# Fitting a helical minibinder to a carbohydrate-binding module

How does a protein hold on to a surface made largely of asparagines and glycines? Such a surface offers amides and backbone groups that water already satisfies, and at this site the main nonpolar footholds were a tryptophan and a helical patch of leucine and cysteine. That was the problem posed by our target, a carbohydrate binding module family 25 domain-containing protein from Clostridia.

The target sequence was: MYQLSNQGIRLDPMPDQVGEKCRITYEGLLKQCGADQVYLHCGFGSSWNNVQDLPMYNTANGCTCDVTMAQDGLFNFCFKDSANNWDNNNGSNWSFTIKR

The starting design, a 93-residue minibinder, was: DDDDDNGVVTDAQLDRALQAVQALQQAVKEAKAKGGRFSSADIREIRRLAREVERRLRRLERNVGNATKVQRRRLKVLSIQFEGAMEILAANQ

Predicted starting complex, target first:
């Protein structure tokens, strides 16, 4: 399990290799402000290839979804809700390097 | 939304505030990507965008008592994002 400081994000396991499934759990800004539906907005590479908006479901520890590391290179993500609010890490988003 | 303060919070006003916050975040991101302290030109552009965000948020906050619950959540998120961008500016001047 990997936590991103006080941002309310947990990744289990930390994304590292192509083919791995990562569970992302979120308790950050959008949930703290009362969002009822959060989506993981994610894509690969510096151009965010294969962008997806994956619905996250509520759990005892926030909201969660599973994502598979389908490509090597950068895996990028941020969060959005159903009311057009974004938690994008102050514009920087989050990225992990995925190895073959 | 350069309209007078009419006591109303609208989704269109919130959408324009979102666009302003996103423009500010992009300018901060571009300045950070250059490395080191922000240039004087980047600081001026970031502060110009910040003033626009501040103007829009002040208007919305003045009328927040008339906003729906969802609109108040939107305003809260935008305000926190504005503060985050300003913290990054302060750390890199």
């Amino acid at each position: 399990m990997y936590q991103l400081s006080n941002q309310g994000i947990r990744l289990d396991p930390m994304p590292d290799q192509v083919g791995e499934k990562c569970r992302i759990t979120y308790e950050g800004l959008l949930k703290q402000c009362g969002a009822d539906q959060v989506y993981l907005h994610c894509g690969f590479g510096s151009s965010w290839n294969n962008v997806q908006d994956l619905p996250m479901y509520n759990t005892a520890n926030g909201c969660t979804c599973d994502v598979t590391m389908a490509q090597d290179g950068l895996f990028n993500f941020c969060f959005k809700d159903s009311a057009n609010n974004w938690d994008n890490n102050n514009g920087s988003n989050w990225s992990f390097t995925i190895k073959r | 939304d350069d309209d007078d303060d009419n006591g109303v919070v609208t989704d269109a006003q919130l959408d324009r505030a979102l666009q302003a916050v996103q423009a500010l975040q992009q300018a901060v991101k571009e300045a950070k990507a250059k490395g080191g302290r922000f240039s004087s030109a980047d600081i001026r552009e970031i502060r110009r965008l910040a003033r626009e965000v501040e103007r829009r948020l002040r208007r919305l906050e003045r009328n927040v008592g008339n906003a729906t619950k969802v609109q108040r959540r939107r305003l809260k998120v935008l305000s926190i994002q504005f503060e985050g961008a300003m913290e990054i500016l302060a750390a890199n001047q």

The binder faced the target with its first and third helices. From helix 1, Gln25 hydrogen-bonded to target Asn88. Along helix 3, Lys76, Val77 and Ile80 covered the patch around target Leu29 and Cys33, while Arg73, Arg74 and Gln81 reached the target's backbone.

Each candidate was made from the best design so far, and every substitution was in the binder. All the structures and effects on binding came from computation, not from measurement.

## 1. Gln22Phe

We began on helix 1, where Gln22 only grazed target Trp86. Putting phenylalanine there was expected to enhance affinity greatly, and this candidate became the best design so far.

The new ring lay against target Trp86, and binder Leu18 now joined it, although binder Val77 lost touch with target Leu30. The likely explanation was that a flat, nonpolar ring covered the tryptophan's indole better than a polar amide could.

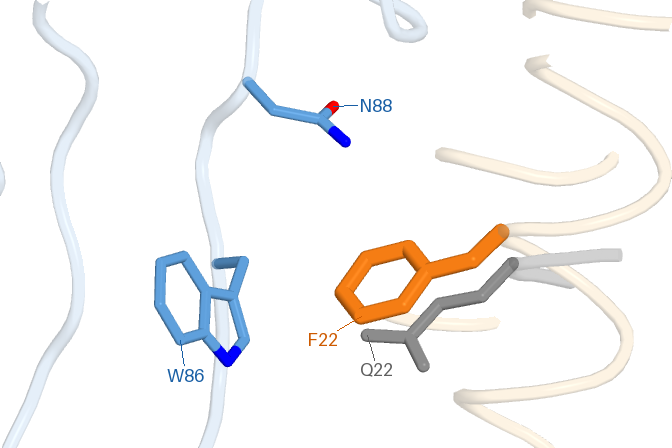
Gln22Phe near target Trp86 and Asn88, with the old side chain in gray, the new one in orange and target residues in blue. Only one of the repeated predictions is pictured each time, with dashes for its possible hydrogen bonds; the discussion ignores those that don't recur across predictions.

## 2. Glu61Gln

Glu61 sat on helix 2 and had no lasting contact with the target. Exchanging its acid for an amide was predicted to be harmless but brought no gain, so glutamate stayed. The glutamine found no partner either, which suggested that this charge mattered little to the interface.

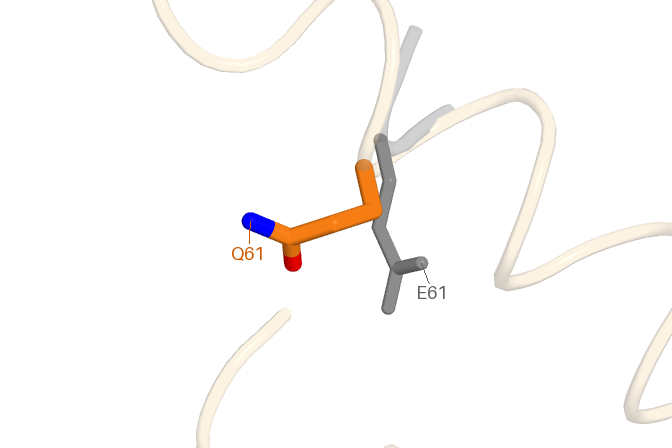
Glu61Gln, with no target residue near enough to be drawn.

## 3. Leu18Arg+Lys29Tyr+Arg74Tyr

On helix 1, Leu18 had rested on target Trp86 and Lys29 on target Ser92. On helix 3, Arg74 had hydrogen-bonded to the backbone of target Ala83 and leaned on target Asn85. The candidate ranked worse and was set aside.

Arg18 hardly reached the tryptophan. Tyr29 still met target Ser92, and Tyr74 kept target Asn85 but made no backbone bond. New contacts from binder Val77 and Gln81 to the target's leucines evidently did not compensate. Uncovering the indole or losing the hydrogen bond could have been responsible, but the effects could not be separated.

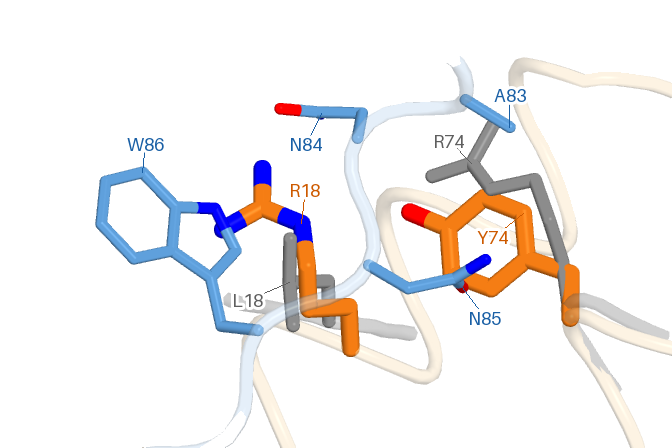
Arg74Tyr and Leu18Arg with target Ala83, Asn84, Asn85 and Trp86.

## 4. Asp15Ser

Asp15, on helix 1, had formed a hydrogen bond with target Asn84. With serine in its place, the design was a far poorer predicted binder, and aspartate was retained.

Serine made no steady contact, and binder Leu18 also came away from target Trp86. The longer, charged aspartate may have helped seat this stretch of helix in this design, so that its removal was felt a turn away.

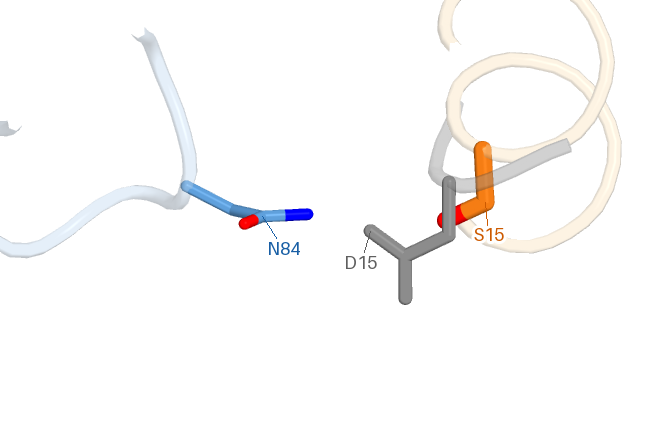
Asp15Ser beside target Asn84.

## 5. Leu18Pro+Lys29Leu+Val70Arg

Here Leu18 and Lys29, which lay against target Trp86 and Ser92 respectively, changed along with Val70, a helix 3 residue that skimmed target Ala83. The combination was predicted to be very harmful and was dropped.

Leu29 touched target Gly91 and Ser92, and Arg70 gained a hydrogen bond to the backbone of target Ala83. However, Pro18 left the tryptophan, and binder Asp15 lost its bond to target Asn84. Proline, which lacks the backbone NH that a helix relies on, was the natural suspect, although it was never tested alone.

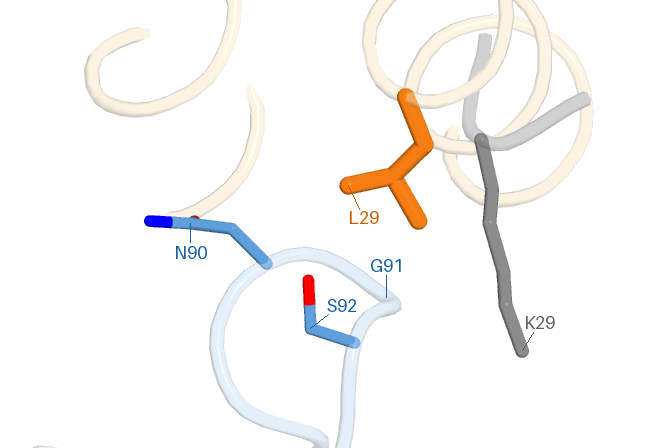
Lys29Leu with target Asn90, Gly91 and Ser92.

## 6. Val8Ile

Val8 belonged to a loop with no stable hold on the target. The isoleucine version ranked about the same and was not adopted. Its slightly larger side chain remained out of contact, presumably leaving the extra carbon nothing on the target to cover.

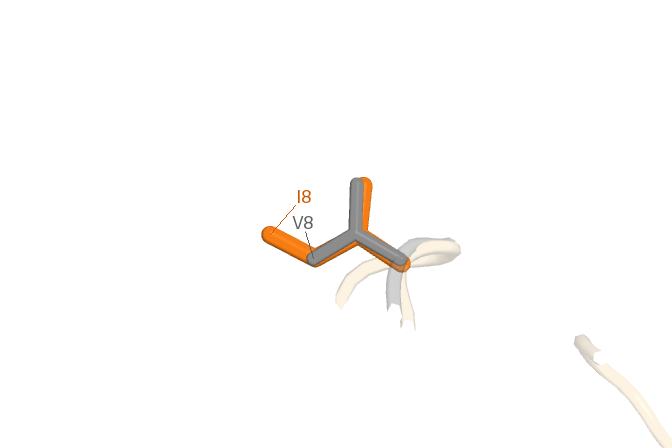
Val8Ile, with no target residue within drawing distance.

## 7. Phe22Met

Did the partner of target Trp86 have to be a ring? This candidate replaced Phe22 with methionine, which is also nonpolar but flexible. The substitution was expected to reduce affinity sharply, so phenylalanine remained.

Methionine still touched the tryptophan, and binder Val77 regained target Leu30. Yet binder Leu18 slipped off target Trp86, and binder Asp15 released target Asn84. Hydrophobicity alone seemed insufficient, and the ring's rigid, flat shape probably helped position its neighbours.

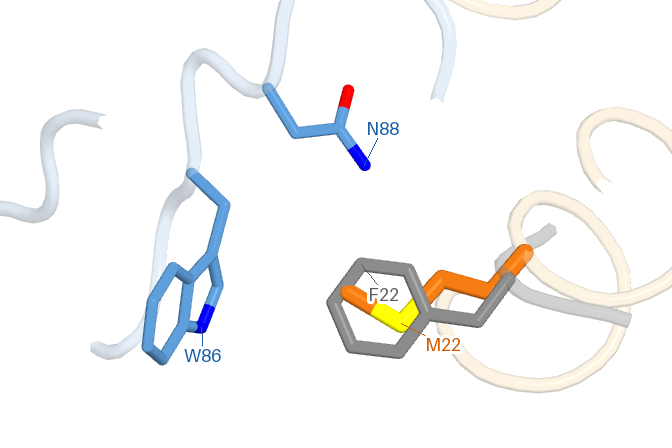
Phe22Met with target Trp86 and Asn88.

## 8. Val77Ser

Val77 projected from helix 3 onto target Cys33 and Asn85. Changing it to serine gave a candidate that ranked far worse and went no further.

No reliable binding arrangement emerged, so there were no new contacts to interpret. On chemical grounds, a small hydroxyl side chain would probably have filled this space poorly and been costly to remove from water.

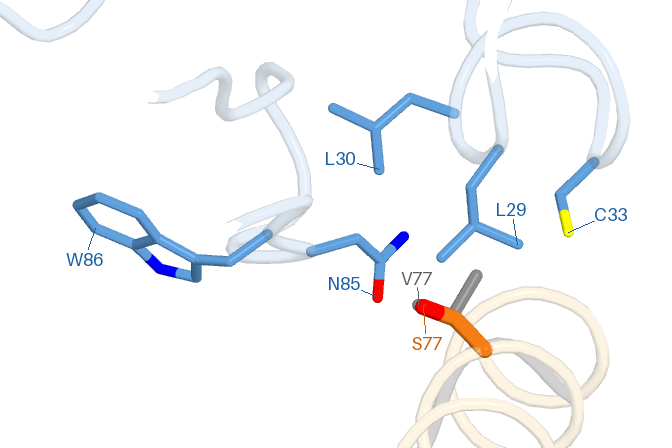
Val77Ser with target Leu29, Leu30, Cys33, Asn85 and Trp86.

## 9. Arg73Ile+Ala85Asn+Ile88Gln

All three substitutions fell on helix 3. Binder Arg73 had hydrogen-bonded to the backbone of target Gly34, while binder Ala85 brushed target Asn90 and binder Ile88 sat against it. The result was a much poorer predicted binder, and none of the three was kept.

Ile73 met target Cys33 without the hydrogen bond, the new Asn85 remained marginal, and Gln88 lost hold of the target. Binder Asp15, Leu18 and Arg74 also lost contacts. Losses on both helices hinted that the whole binder had shifted, though no single substitution could be blamed.

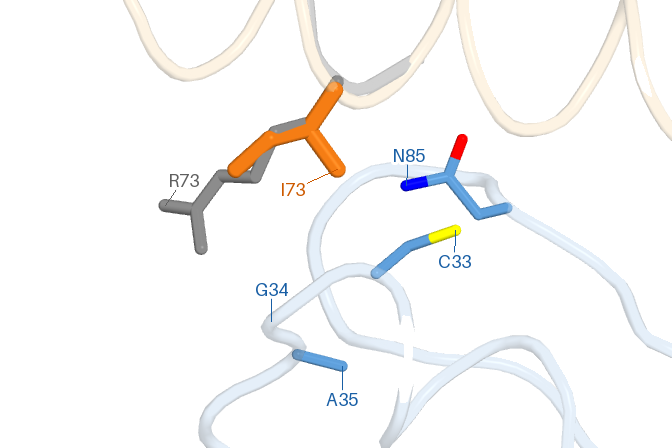
Arg73Ile with target Cys33, Gly34, Ala35 and Asn85.

## 10. Glu52Asp+Arg58Ala+Gln81Asn

Glu52 and Arg58, on helix 2, had no persistent target contacts, whereas Gln81, on helix 3, hydrogen-bonded to the backbone of target Trp86. Together these substitutions were predicted to be very helpful, and all three joined Phe22 in the best design so far.

Asn81 made the same backbone bond with a shorter side chain. Meanwhile, binder Asp15 lost its bond to target Asn84, and binder Arg74 no longer nestled against target Ala83, so the contacts did not explain the gain. A shorter amide might sacrifice less freedom on binding, but the helix 2 changes might also have contributed. The Asp15 bond, at least, appeared dispensable in this setting.

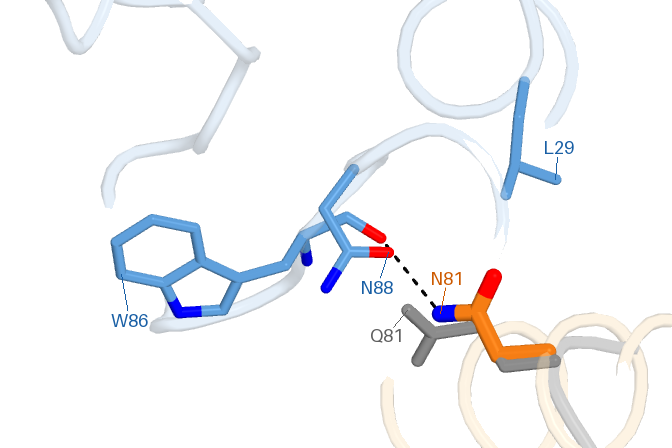
Gln81Asn with target Leu29, Trp86 and Asn88.

## 11. Arg73Thr

In the updated design, Arg73 lay across target Cys33 and Gly34 and hydrogen-bonded to the glycine's backbone. Threonine was expected to leave affinity essentially unchanged, and arginine stayed.

Thr73 made only glancing contact with target Cys33 and Asn85. The arginine's interactions therefore seemed to be worth little overall, perhaps because ordering and dehydrating such a long side chain cost about as much as they returned.

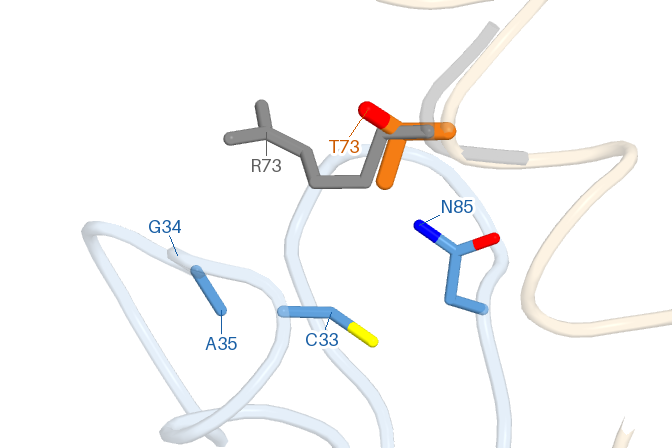
Arg73Thr with target Cys33, Gly34, Ala35 and Asn85.

## 12. Lys29Leu

Lys29, by now only just reaching target Gly91 and Ser92, was changed to leucine on its own. This was predicted to be harmless, without an advantage that would carry it forward.

Leucine settled more closely on both loop residues, while binder Arg73 lost contact with target Cys33. Covering such small residues apparently earned little. The result also suggested that the trouble in candidate 5 lay with the other substitutions, although the parent design differed.

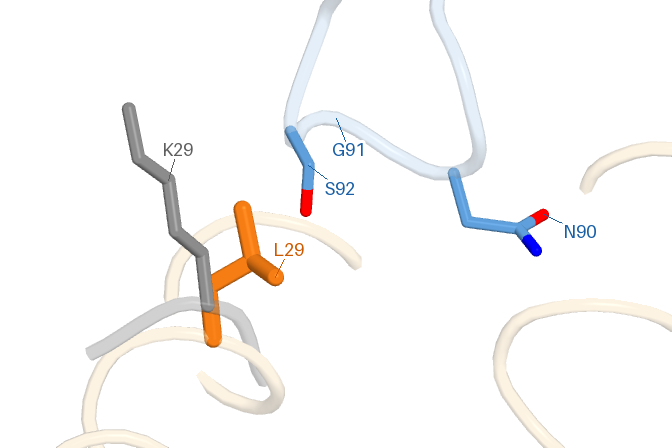
Lys29Leu beside target Asn90, Gly91 and Ser92.

## 13. Arg73Tyr

We returned to Arg73 and its contacts with target Cys33 and Gly34, this time with tyrosine. The candidate ranked worse, leaving arginine in place.

Tyrosine lost the bond to target Gly34 but touched target Cys33, Ala35, Asp81, Ala83 and Asn85, and it hydrogen-bonded to that aspartate. Why did this not help? Threonine had given up the same backbone bond without penalty, so the contacts alone offered no answer. Possibly the bulky ring crowded the site or displaced water from the target's charged carboxylate.

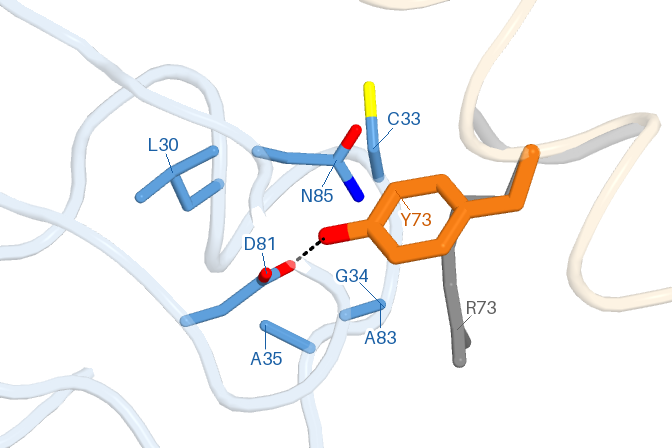
Arg73Tyr with target Leu30, Cys33, Gly34, Ala35, Asp81, Ala83 and Asn85.

## 14. Asp15His+Gln25Tyr+Gly84Arg

Binder Gln25 had hydrogen-bonded to target Asn88 and rested on target Asn90 and Gly91. Binder Asp15 now scarcely met target Asn84, and binder Gly84, on helix 3, grazed target Asn90. Enlarging all three was expected to reduce affinity severely, and the candidate was discarded.

The complex could not be modelled with confidence. Loss of the glutamine's bond and crowding of the target's loop were both plausible causes, but neither was isolated.

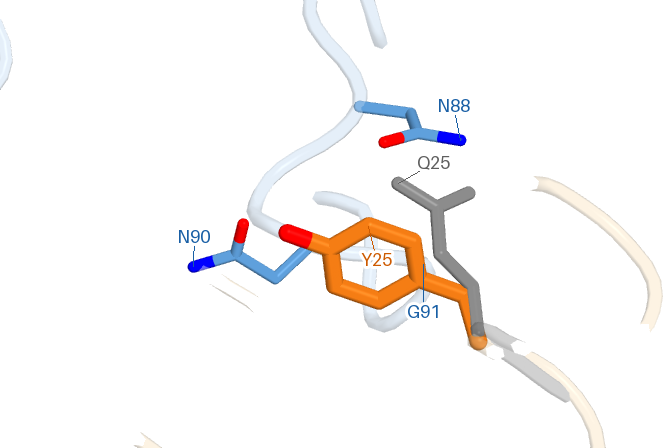
Gln25Tyr, with the variant laid onto the earlier design's pose, beside target Asn88, Asn90 and Gly91.

## 15. Phe22Met+Gln25His+Val77Ile

This candidate altered Phe22 on target Trp86, Gln25 at target Asn88, and Val77 on target Cys33 and Asn85. It was predicted to be a far poorer binder and was not retained.

Its placement on the target was too uncertain to describe. Methionine had already been damaging alone at position 22 and may have accounted for much of the loss, so the individual effects of histidine and isoleucine remained open.

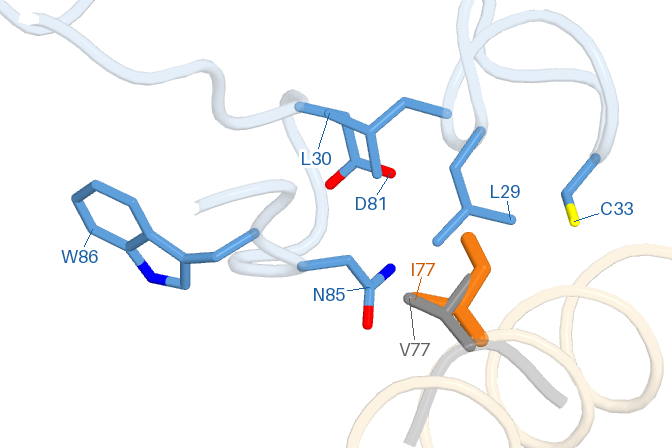
Val77Ile with target Leu29, Leu30, Cys33, Asp81, Asn85 and Trp86.

## 16. Phe22His

Phe22, lying against target Trp86, was exchanged for another aromatic residue, histidine. The substitution was predicted to be harmful, and phenylalanine was kept.

Histidine still lay against the indole. Its smaller, more polar ring probably provided less nonpolar cover. Taken with glutamine and methionine, it suggested that this position favored flatness and hydrophobicity together.

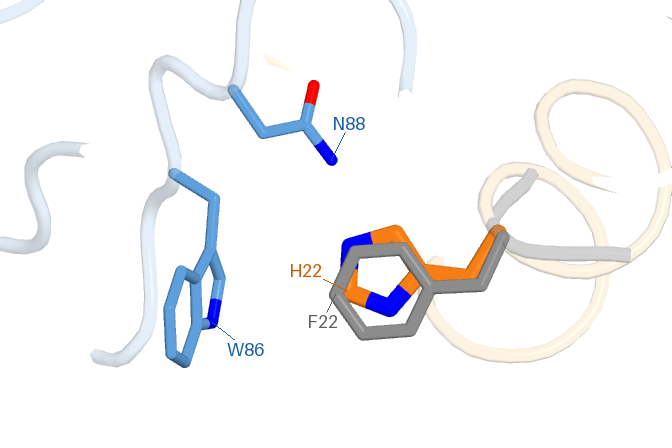
Phe22His with target Trp86 and Asn88.

## What the predictions favored

The best design overall was candidate 10, carrying Gln22Phe+Glu52Asp+Arg58Ala+Gln81Asn. It ranked far better than the starting design, and its interface was predicted with confidence.

Its sequence was: DDDDDNGVVTDAQLDRALQAVFALQQAVKEAKAKGGRFSSADIREIRRLARDVERRLARLERNVGNATKVQRRRLKVLSINFEGAMEILAANQ

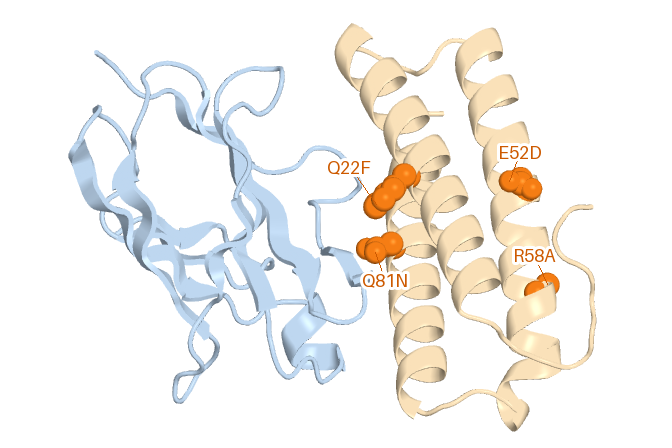
The whole final complex, with the target in pale blue, the binder in pale orange and side chains that differ from the start as orange spheres.

So what did this target want? On helix 1, the predictions most clearly favored a nonpolar aromatic ring at binder position 22 against target Trp86, with Leu18 alongside. On helix 3, they favored nonpolar valine over serine at position 77, against target Cys33 and Asn85. Binder Lys76, Ile80 and Ile88 extended the contact over target Cys33, Leu29 and Asn90 respectively, though none was varied alone.

The favored design met the polar surface with hydrogen bonds, from Gln25 to target Asn88, from Arg74 to the backbone of target Ala83, and from the short amide of Asn81 to the backbone of target Trp86. Evidence for these came only from combined substitutions. Position 73 tolerated threonine, and position 29 tolerated leucine.

The predictions argued against flexible or polar residues at position 22, serine at 15 or 77, and tyrosine at 73 despite its added contacts. Less certainly, they also disfavored arginine or proline at 18 and rings in place of Gln25.